Editing a helical minibinder against a fish C-type lectin domain

The target is a C-type lectin domain-containing protein from Percomorphaceae, a large group of fishes.

Target sequence: MASSLLFIVGLCLTTGLWSGANAHPEDDPCCDTCKICPAGWTQFDGHCYMYRHTPMVWADAEVACVAIGGNLASIPDKAVYEFIRRIINTSTNKDGATWVGGNDSSKEGVWMWSDGSKFDFQGWPVGEPNNAGKEEHCMELNLKEKDFPNDTKCSSEMPFVCRMRL

Starting binder sequence: DDDDDDDDEEIEYLLRRMERIIKEMEKYPADDEDLARQLQMAKFLKKYVKKSPKKNKRERIRVMRRMIRKYARALREYRRKKRRQ

The structures and the verdicts on binding below were all computed, the verdicts from how well the predicted interfaces scored, and nothing here was measured.

The first step made two edits in the binder's second helix, R37->N and Q40->V. When it came to this pair, predicted binding to the target got much worse, so the starting design remained the current lead. R37 had hydrogen-bonded to the backbone of the target's G116 and lain against G116, S117 and K118. Asparagine kept the hydrogen bond but touched only G116. Q40 had hydrogen-bonded to the target's S106 and packed on S106 and M112, while valine kept only M112. A likely reason is that both new side chains were too short to cover the same surface, though the step can't say which edit cost more.

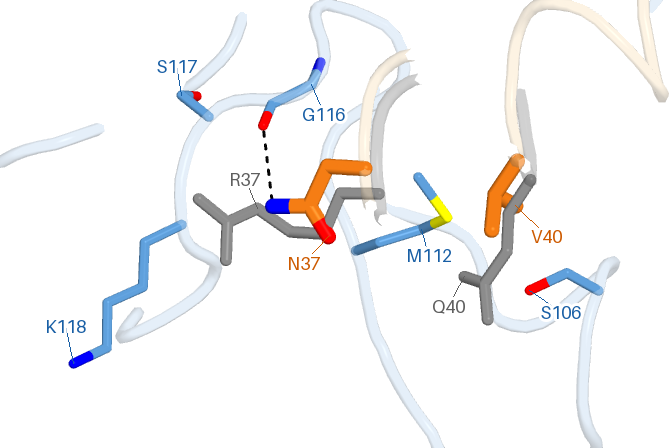
Close-up of R37->N and Q40->V, with the old side chains in gray, the new ones in orange and target residues S106, M112, G116, S117 and K118 in blue. In every panel, a dashed line is a polar contact in that particular model; the text goes by what most predictions agree on, which may be fewer bonds.

The next step paired F44->L in helix 2 with E59->K in helix 3. The predicted change in binding was a decrease, a plain one, and neither edit was kept. F44 had set its ring against the target's W58 and A59. Leucine lost both and met S105 instead. At position 59, lysine still lay on the target's A67, as glutamate had. The loss may reflect the missing aromatic contact with W58, but the swap of charge at 59 came along with it and can't be ruled out.

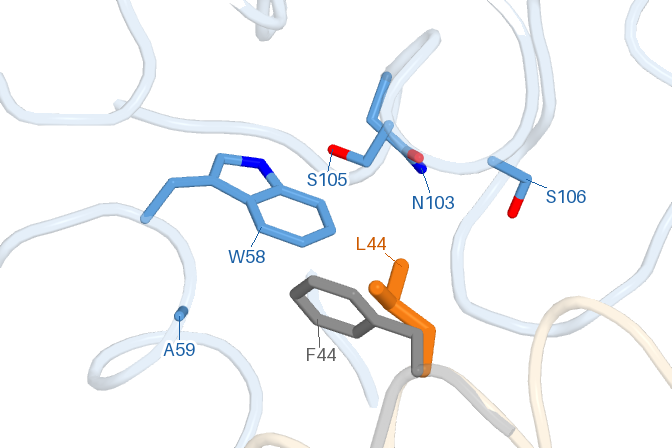
Close-up of F44->L beside target residues W58, A59, N103, S105 and S106.

Then came R37->Y together with V63->W, the second in helix 3. Had this pair gone ahead, the current lead would have been by far the better predicted binder, so it stayed. The binder's V63 had sat among the target's V63, V66 and A67, a small greasy patch. With both edits in place, the model no longer settled on a trustworthy way for the binder to dock, so there are no new contacts to compare. Tryptophan may simply be too bulky for a spot that valine filled, and tyrosine lacks arginine's charge; the two effects can't be separated.

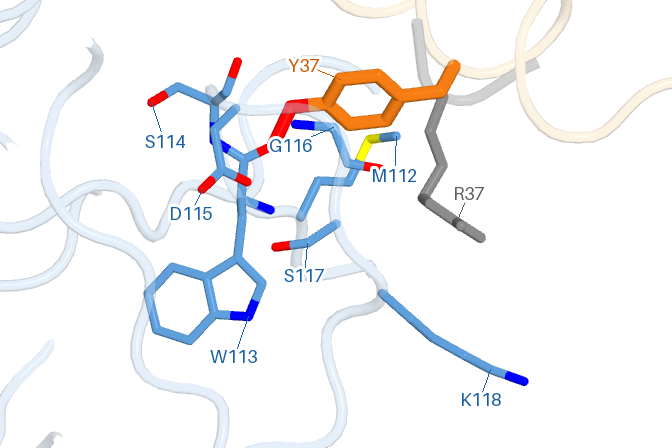
Close-up of R37->Y beside target residues M112, W113, S114, D115, G116, S117 and K118.

F44->I and V49->A, both in helix 2, were tried next. When it came to these two, binding was predicted to get much worse, and the current lead was unchanged. F44 was still the residue resting on the target's W58 and A59, while V49 only grazed the target's V63. Again no reliable docked arrangement came out. Both edits removed greasy bulk, and isoleucine also lacks the ring, which is a plausible reason for the loss.

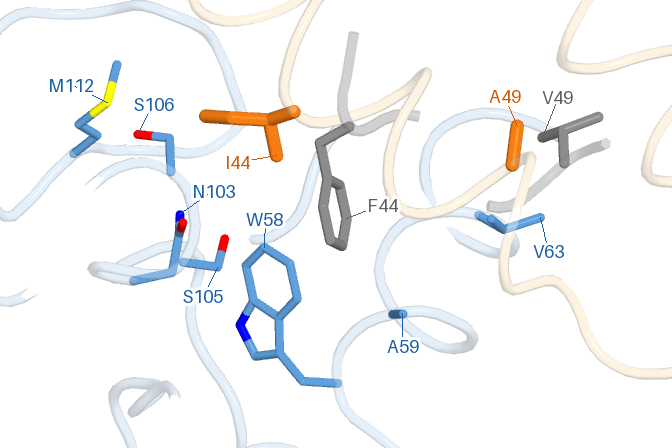
Close-up of F44->I and V49->A beside target residues W58, A59, V63, N103, S105, S106 and M112.

The following step combined I21->L in helix 1 with K55->Y in the loop between helices 2 and 3. The predicted change in binding was an increase, and the pair became the current lead. Position 21 had no steady contact with the target before or after. Position 55 had none as lysine, but as tyrosine it hydrogen-bonded to the target's D60 and packed on the target's V63. Tyrosine can do both jobs at once, with a polar group for the acid and a ring for the valine, so it is the likelier source of the gain.

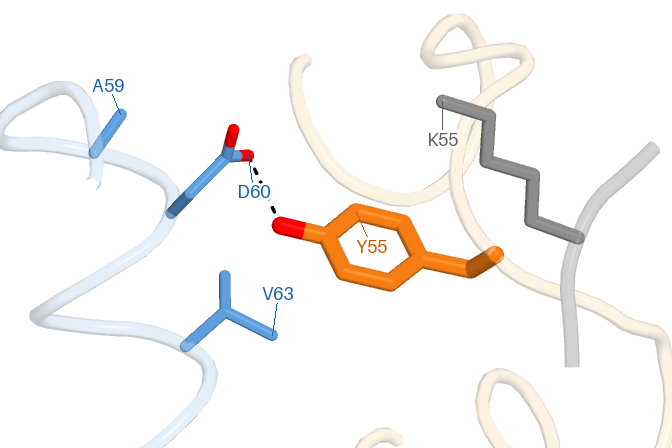
Close-up of K55->Y beside target residues A59, D60 and V63.

Next, R37->Y was combined with Y55->K, which put the original lysine back. Had these edits gone ahead, the current lead would have been much the better binder by prediction, and it was kept. In that lead, R37 touched M112, G116, S117 and K118 and hydrogen-bonded to the backbone of G116 and S117. The edited binder had no dependable predicted placement. The pair gave up arginine's charged, hydrogen-bonding side chain along with the tyrosine that had met D60, and either loss could matter.

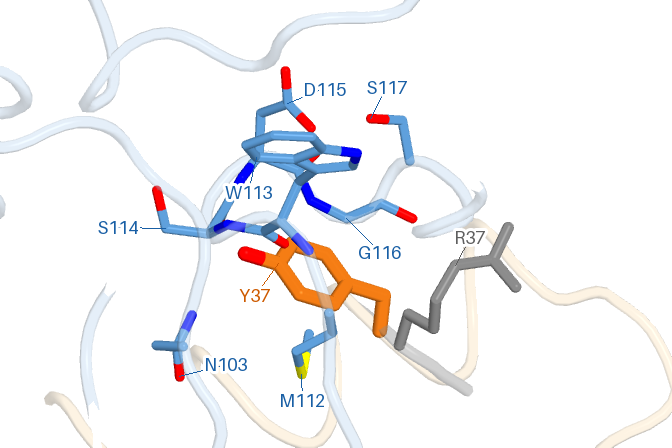
R37->Y laid onto the earlier design's pose, beside target residues N103, M112, W113, S114, D115, G116 and S117.

A four-edit step followed: R37->Y, Y48->R, R62->V and K70->T. When it came to this set, predicted binding got much worse, and nothing was carried forward. Y48 had packed on the target's A59, D60 and V63 and hydrogen-bonded to D60. K70 had hydrogen-bonded to the target's N71, and R62 had only brushed A67. No firm docked pose emerged. With so many edits the blame can't be assigned, though two established polar contacts, at 37 and 48, were put at risk together.

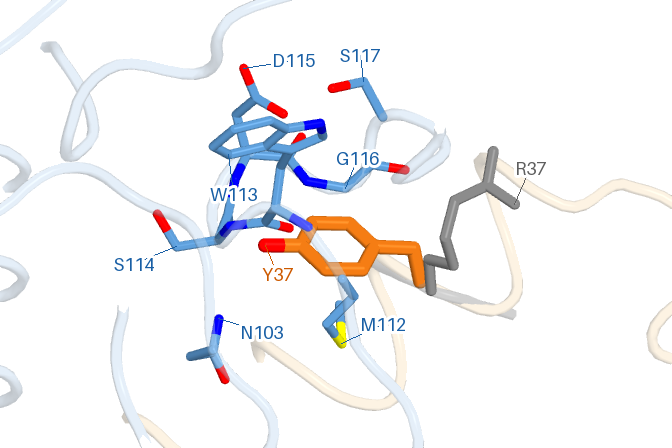
R37->Y laid onto the earlier design's pose, beside target residues N103, M112, W113, S114, D115, G116 and S117.

Another four came next: R37->E, Q38->M, R66->A and K70->L. The predicted change in binding was a large decrease, so the current lead stood. Q38 had hydrogen-bonded to the backbone of the target's D115, and R66 had packed on V66, A67 and G69 while hydrogen-bonding to the backbone of A67. The model again offered no believable placement. Glutamate reverses the charge at 37 close to the target's own D115, and the other three edits removed polar groups, so a loss is unsurprising even if its source is unclear.

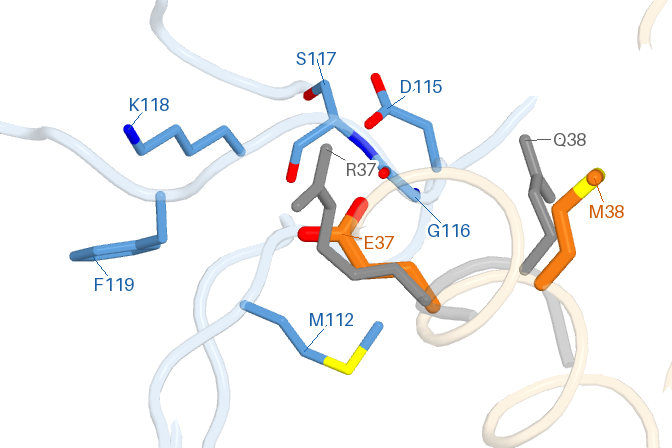
R37->E and Q38->M laid onto the earlier design's pose, beside target residues M112, D115, G116, S117, K118 and F119.

R37->W was then tried with R62->W. Had they gone ahead, the current lead would still have been the better predicted binder, by a plain margin. Here the binder did dock. W37 packed on the target's V110, M112 and G116 but lost the hydrogen bonds to the backbone of G116 and S117. W62 gained a hydrogen bond to the backbone of A67, while the binder's V63 let go of A67. The extra greasy contact apparently didn't repay the lost polar ones.

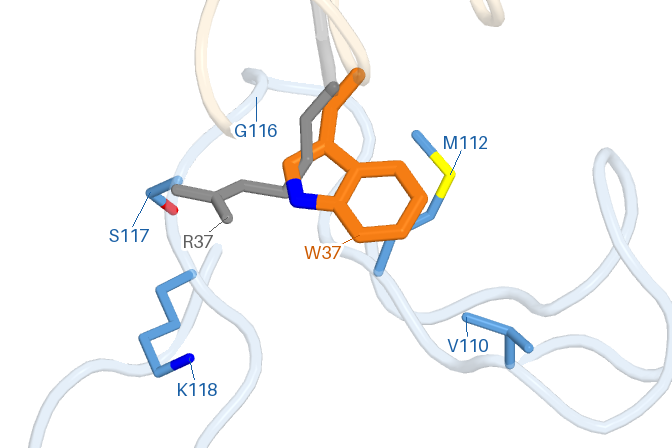
Close-up of R37->W beside target residues V110, M112, G116, S117 and K118.

The next two edits were both in helix 2, D34->Y and Y48->H. When it came to this pair, predicted binding got better, and both were carried forward into a new current lead. Y34 packed on the target's G116, which aspartate had barely reached. H48 kept the hydrogen bond to D60 and the contact with A59, though it no longer touched the target's V63. Elsewhere, M41 came to rest on W58. Removing an acid at 34 and adding a ring may have helped, but the two edits weren't tested apart.

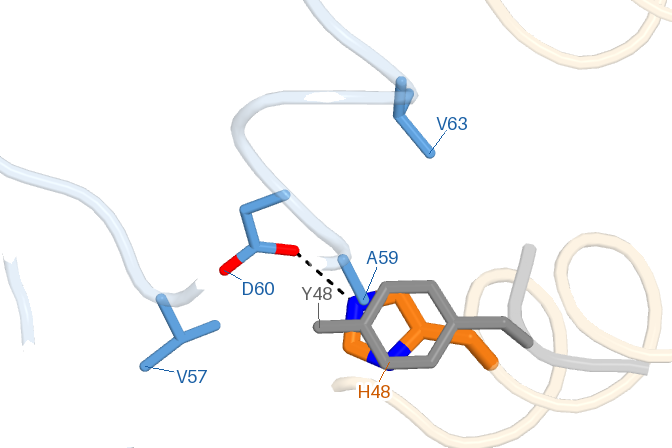
Close-up of Y48->H beside target residues V57, A59, D60 and V63.

Y34->T and K70->L were then tried on that lead. The predicted change in binding was essentially none, and the lead was kept as it was. Threonine only grazed the target's G116, where tyrosine had packed. Leucine stayed on the target's V66 but gave up hydrogen bonds to N71 and to the backbone of G70. These contacts looked useful, yet losing them together cost little, perhaps because they sit at the edge of the interface.

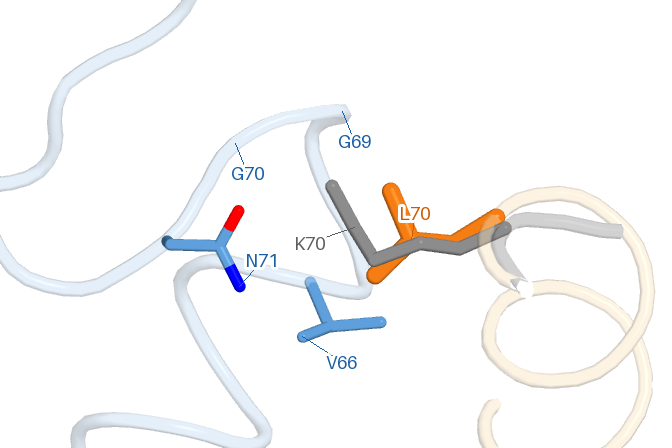
Close-up of K70->L beside target residues V66, G69, G70 and N71.

The next step returned to position 44 with F44->L, alongside Y55->N. Had the pair gone ahead, the current lead would have been far the better binder by prediction, so it stayed. F44 had been packing on the target's W58, A59 and S105; leucine barely met A59 and S105 and missed W58. Asparagine at 55 had no steady contact, losing both D60 and V63. Two aromatic rings went at once, which is a reasonable explanation for the size of the drop.

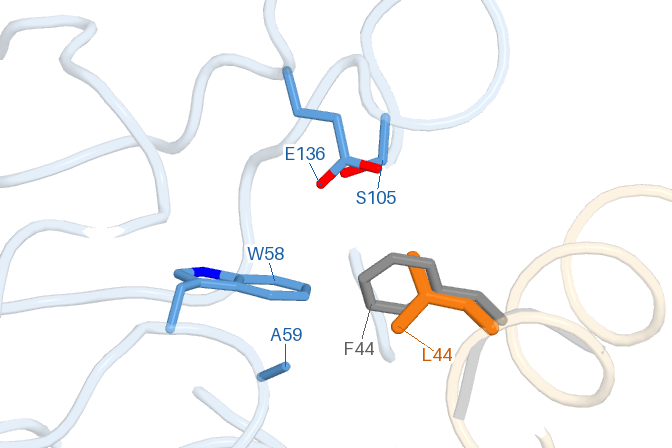
Close-up of F44->L beside target residues W58, A59, S105 and E136.

R37->Y appeared again, this time with V49->A. When it came to these edits, binding was predicted to get much worse, and the lead didn't change. V49 was by now packing on the target's V63, and R37 still held the backbone of G116 and S117. The model found no convincing pose for the edited binder. The pair combined a lost charge with a smaller greasy side chain, and the step doesn't show which mattered more.

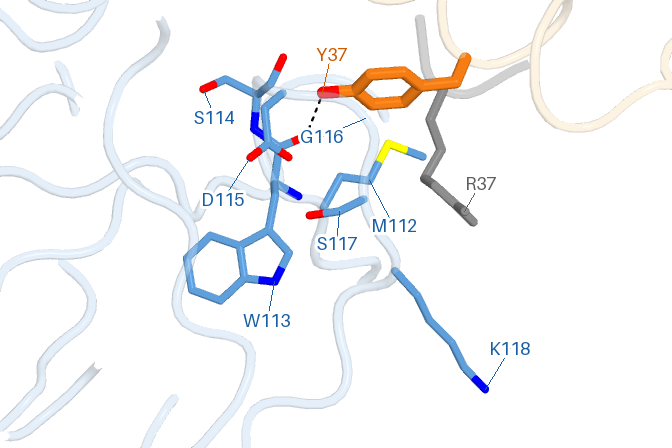
Close-up of R37->Y beside target residues M112, W113, S114, D115, G116, S117 and K118.

Four edits followed: Q38->E, L45->F, H48->Y and Y55->L. The predicted change in binding was a large decrease, and none was kept. On paper several contacts grew. F45 reached the target's W58, A59, E62 and V63, and Y48 regained D60 and V63. But L55 kept only V63 and lost its hydrogen bond to D60, F44 came off W58, and Y34 came off G116. The larger ring at 45 may have crowded its neighbor F44, though the contacts alone don't settle it.

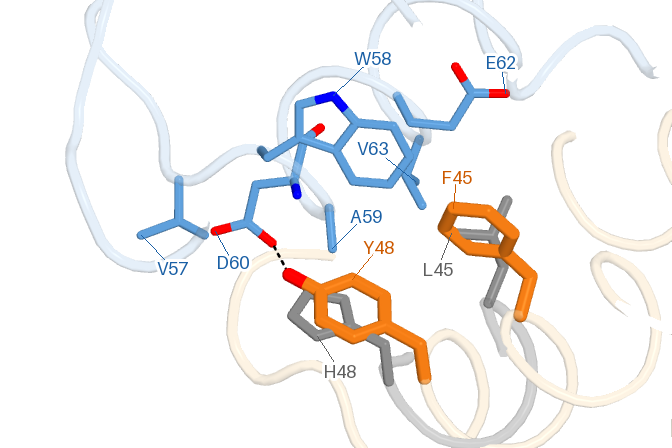
Close-up of H48->Y and L45->F beside target residues V57, W58, A59, D60, E62 and V63.

Another set of four was N56->S, R62->F, K70->H and R76->L. Had these gone ahead, the current lead would have been outperformed in predicted binding; they did, and became the new lead. Positions 56 and 76 had no steady target contact before or after, and F62 just grazed the target's A67. H70 kept its contact with V66 and its hydrogen bond to N71, losing only the one to the backbone of G70. L45 also picked up the target's V63. These small changes don't really explain the gain, and no single edit can claim it.

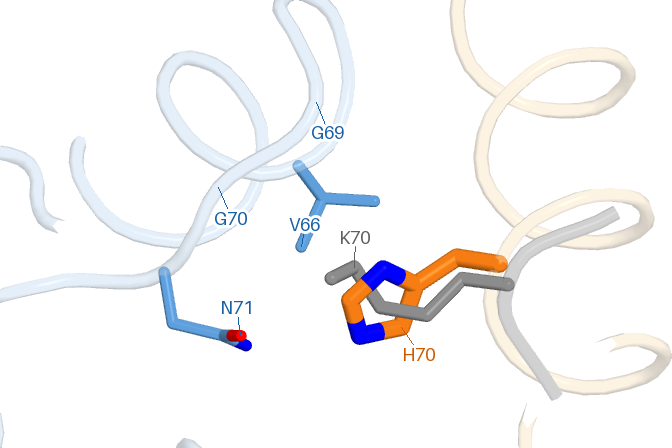
Close-up of K70->H beside target residues V66, G69, G70 and N71.

M41->I and Y55->F came next. When it came to this pair, predicted binding got much worse, and the lead held. M41 had lain across the target's W58, M112 and S114; isoleucine lost W58. Phenylalanine at 55 still packed on D60 and V63, but without a hydroxyl it couldn't hydrogen-bond to D60. Greasy contact at 55 was therefore not enough in this pairing, although the change at 41 may have contributed as much.

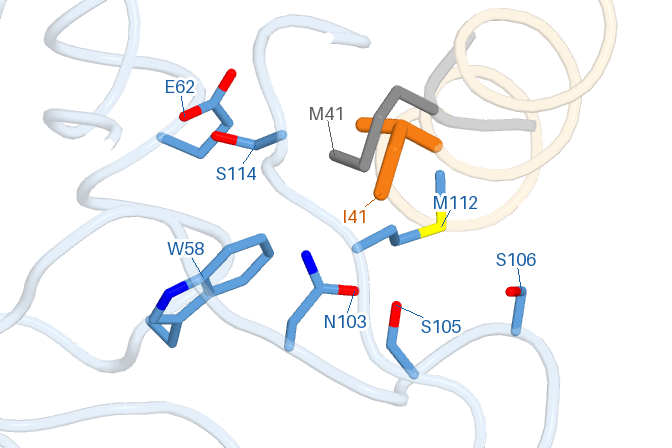
Close-up of M41->I beside target residues W58, E62, N103, S105, S106, M112 and S114.

The next pair was Q40->L and R66->E. The predicted change in binding was close to none, and the lead was left alone. Leucine packed on the target's K107 and M112 just as glutamine had. Glutamate at 66 still touched A67 but lost the hydrogen bond to its backbone. Leucine is about as long as glutamine and suits M112, which may be why the swap was tolerated.

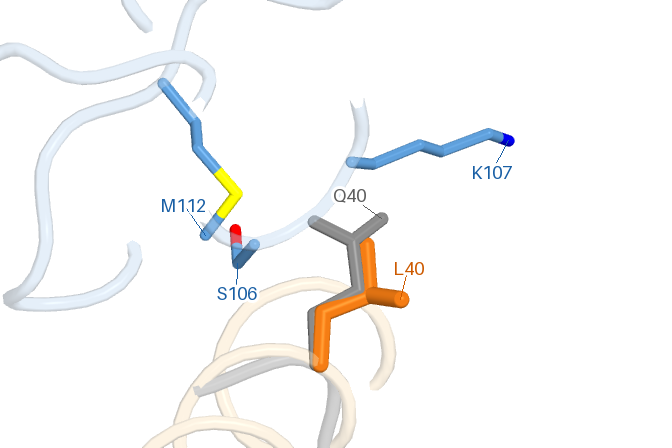
Close-up of Q40->L beside target residues S106, K107 and M112.

R37->M and M41->S followed. Had they gone ahead, the current lead would have been much the better predicted binder, so it stayed in place. M37 still packed on the target's M112 and G116, but the hydrogen bond to the backbone of G116 was gone. S41 barely reached M112 and S114 and lost W58 altogether. Serine is small and polar, a poor substitute for methionine against a tryptophan, and the lost polar contact at 37 probably added to the damage.

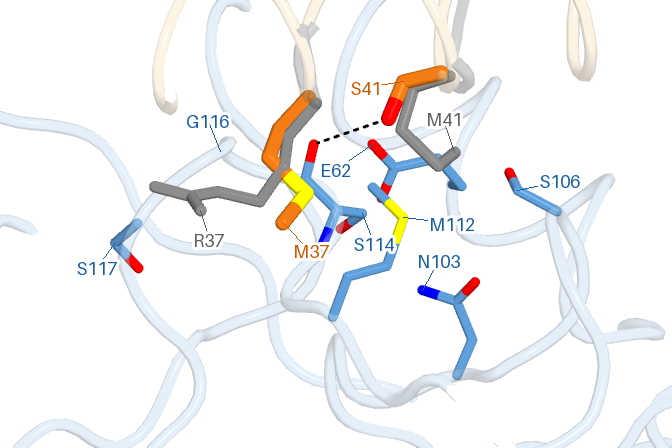
Close-up of R37->M and M41->S beside target residues E62, N103, S106, M112, S114, G116 and S117.

That left the lead with N56->S, R62->F, K70->H and R76->L as the best design overall, carrying also I21->L, K55->Y, D34->Y and Y48->H. It was predicted to bind far better than the starting design, with a confidently modelled interface.

Final binder sequence: DDDDDDDDEEIEYLLRRMERLIKEMEKYPADDEYLARQLQMAKFLKKHVKKSPKYSKRERIFVMRRMIRHYARALLEYRRKKRRQ

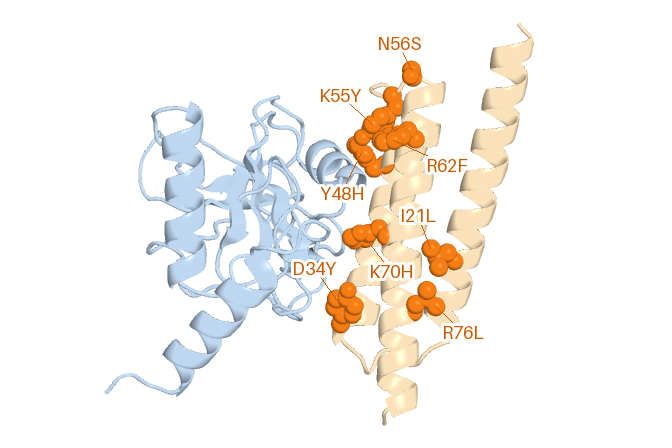
The whole final complex, with the target in pale blue, the binder in pale orange and the side chains that differ from the start as orange spheres.

What the predictions favor is a binder whose second helix carries most of the interface. At 37 they favor arginine, long enough to lie on M112 and G116 and able to hydrogen-bond to the backbone of G116. Asparagine, tyrosine, glutamate, tryptophan and methionine all lost there, though always with another edit alongside. At 44 they favor phenylalanine against W58 and A59, since leucine and isoleucine both fell short in company. At 41 they favor methionine, which reaches W58, M112 and S114 where isoleucine and serine reached less.

Around the target's D60 and V63, position 55 wants a tyrosine, which offers a ring and a hydrogen bond together. Lysine, asparagine, leucine and phenylalanine each came with a large predicted loss when they replaced it, again never alone. Position 48 wants a side chain that can hydrogen-bond to D60, and histidine did well. Valines at 49 and 63 are best left as they are, since trimming the first or enlarging the second accompanied large losses.

Other positions look more forgiving. Leucine seems acceptable at 40, and 34, 66 and 70 lost contacts in some pairings at little predicted cost. The main things to avoid are shortening or recharging 37, stripping the rings from 44 and 55, and judging an edit by how many contacts it adds.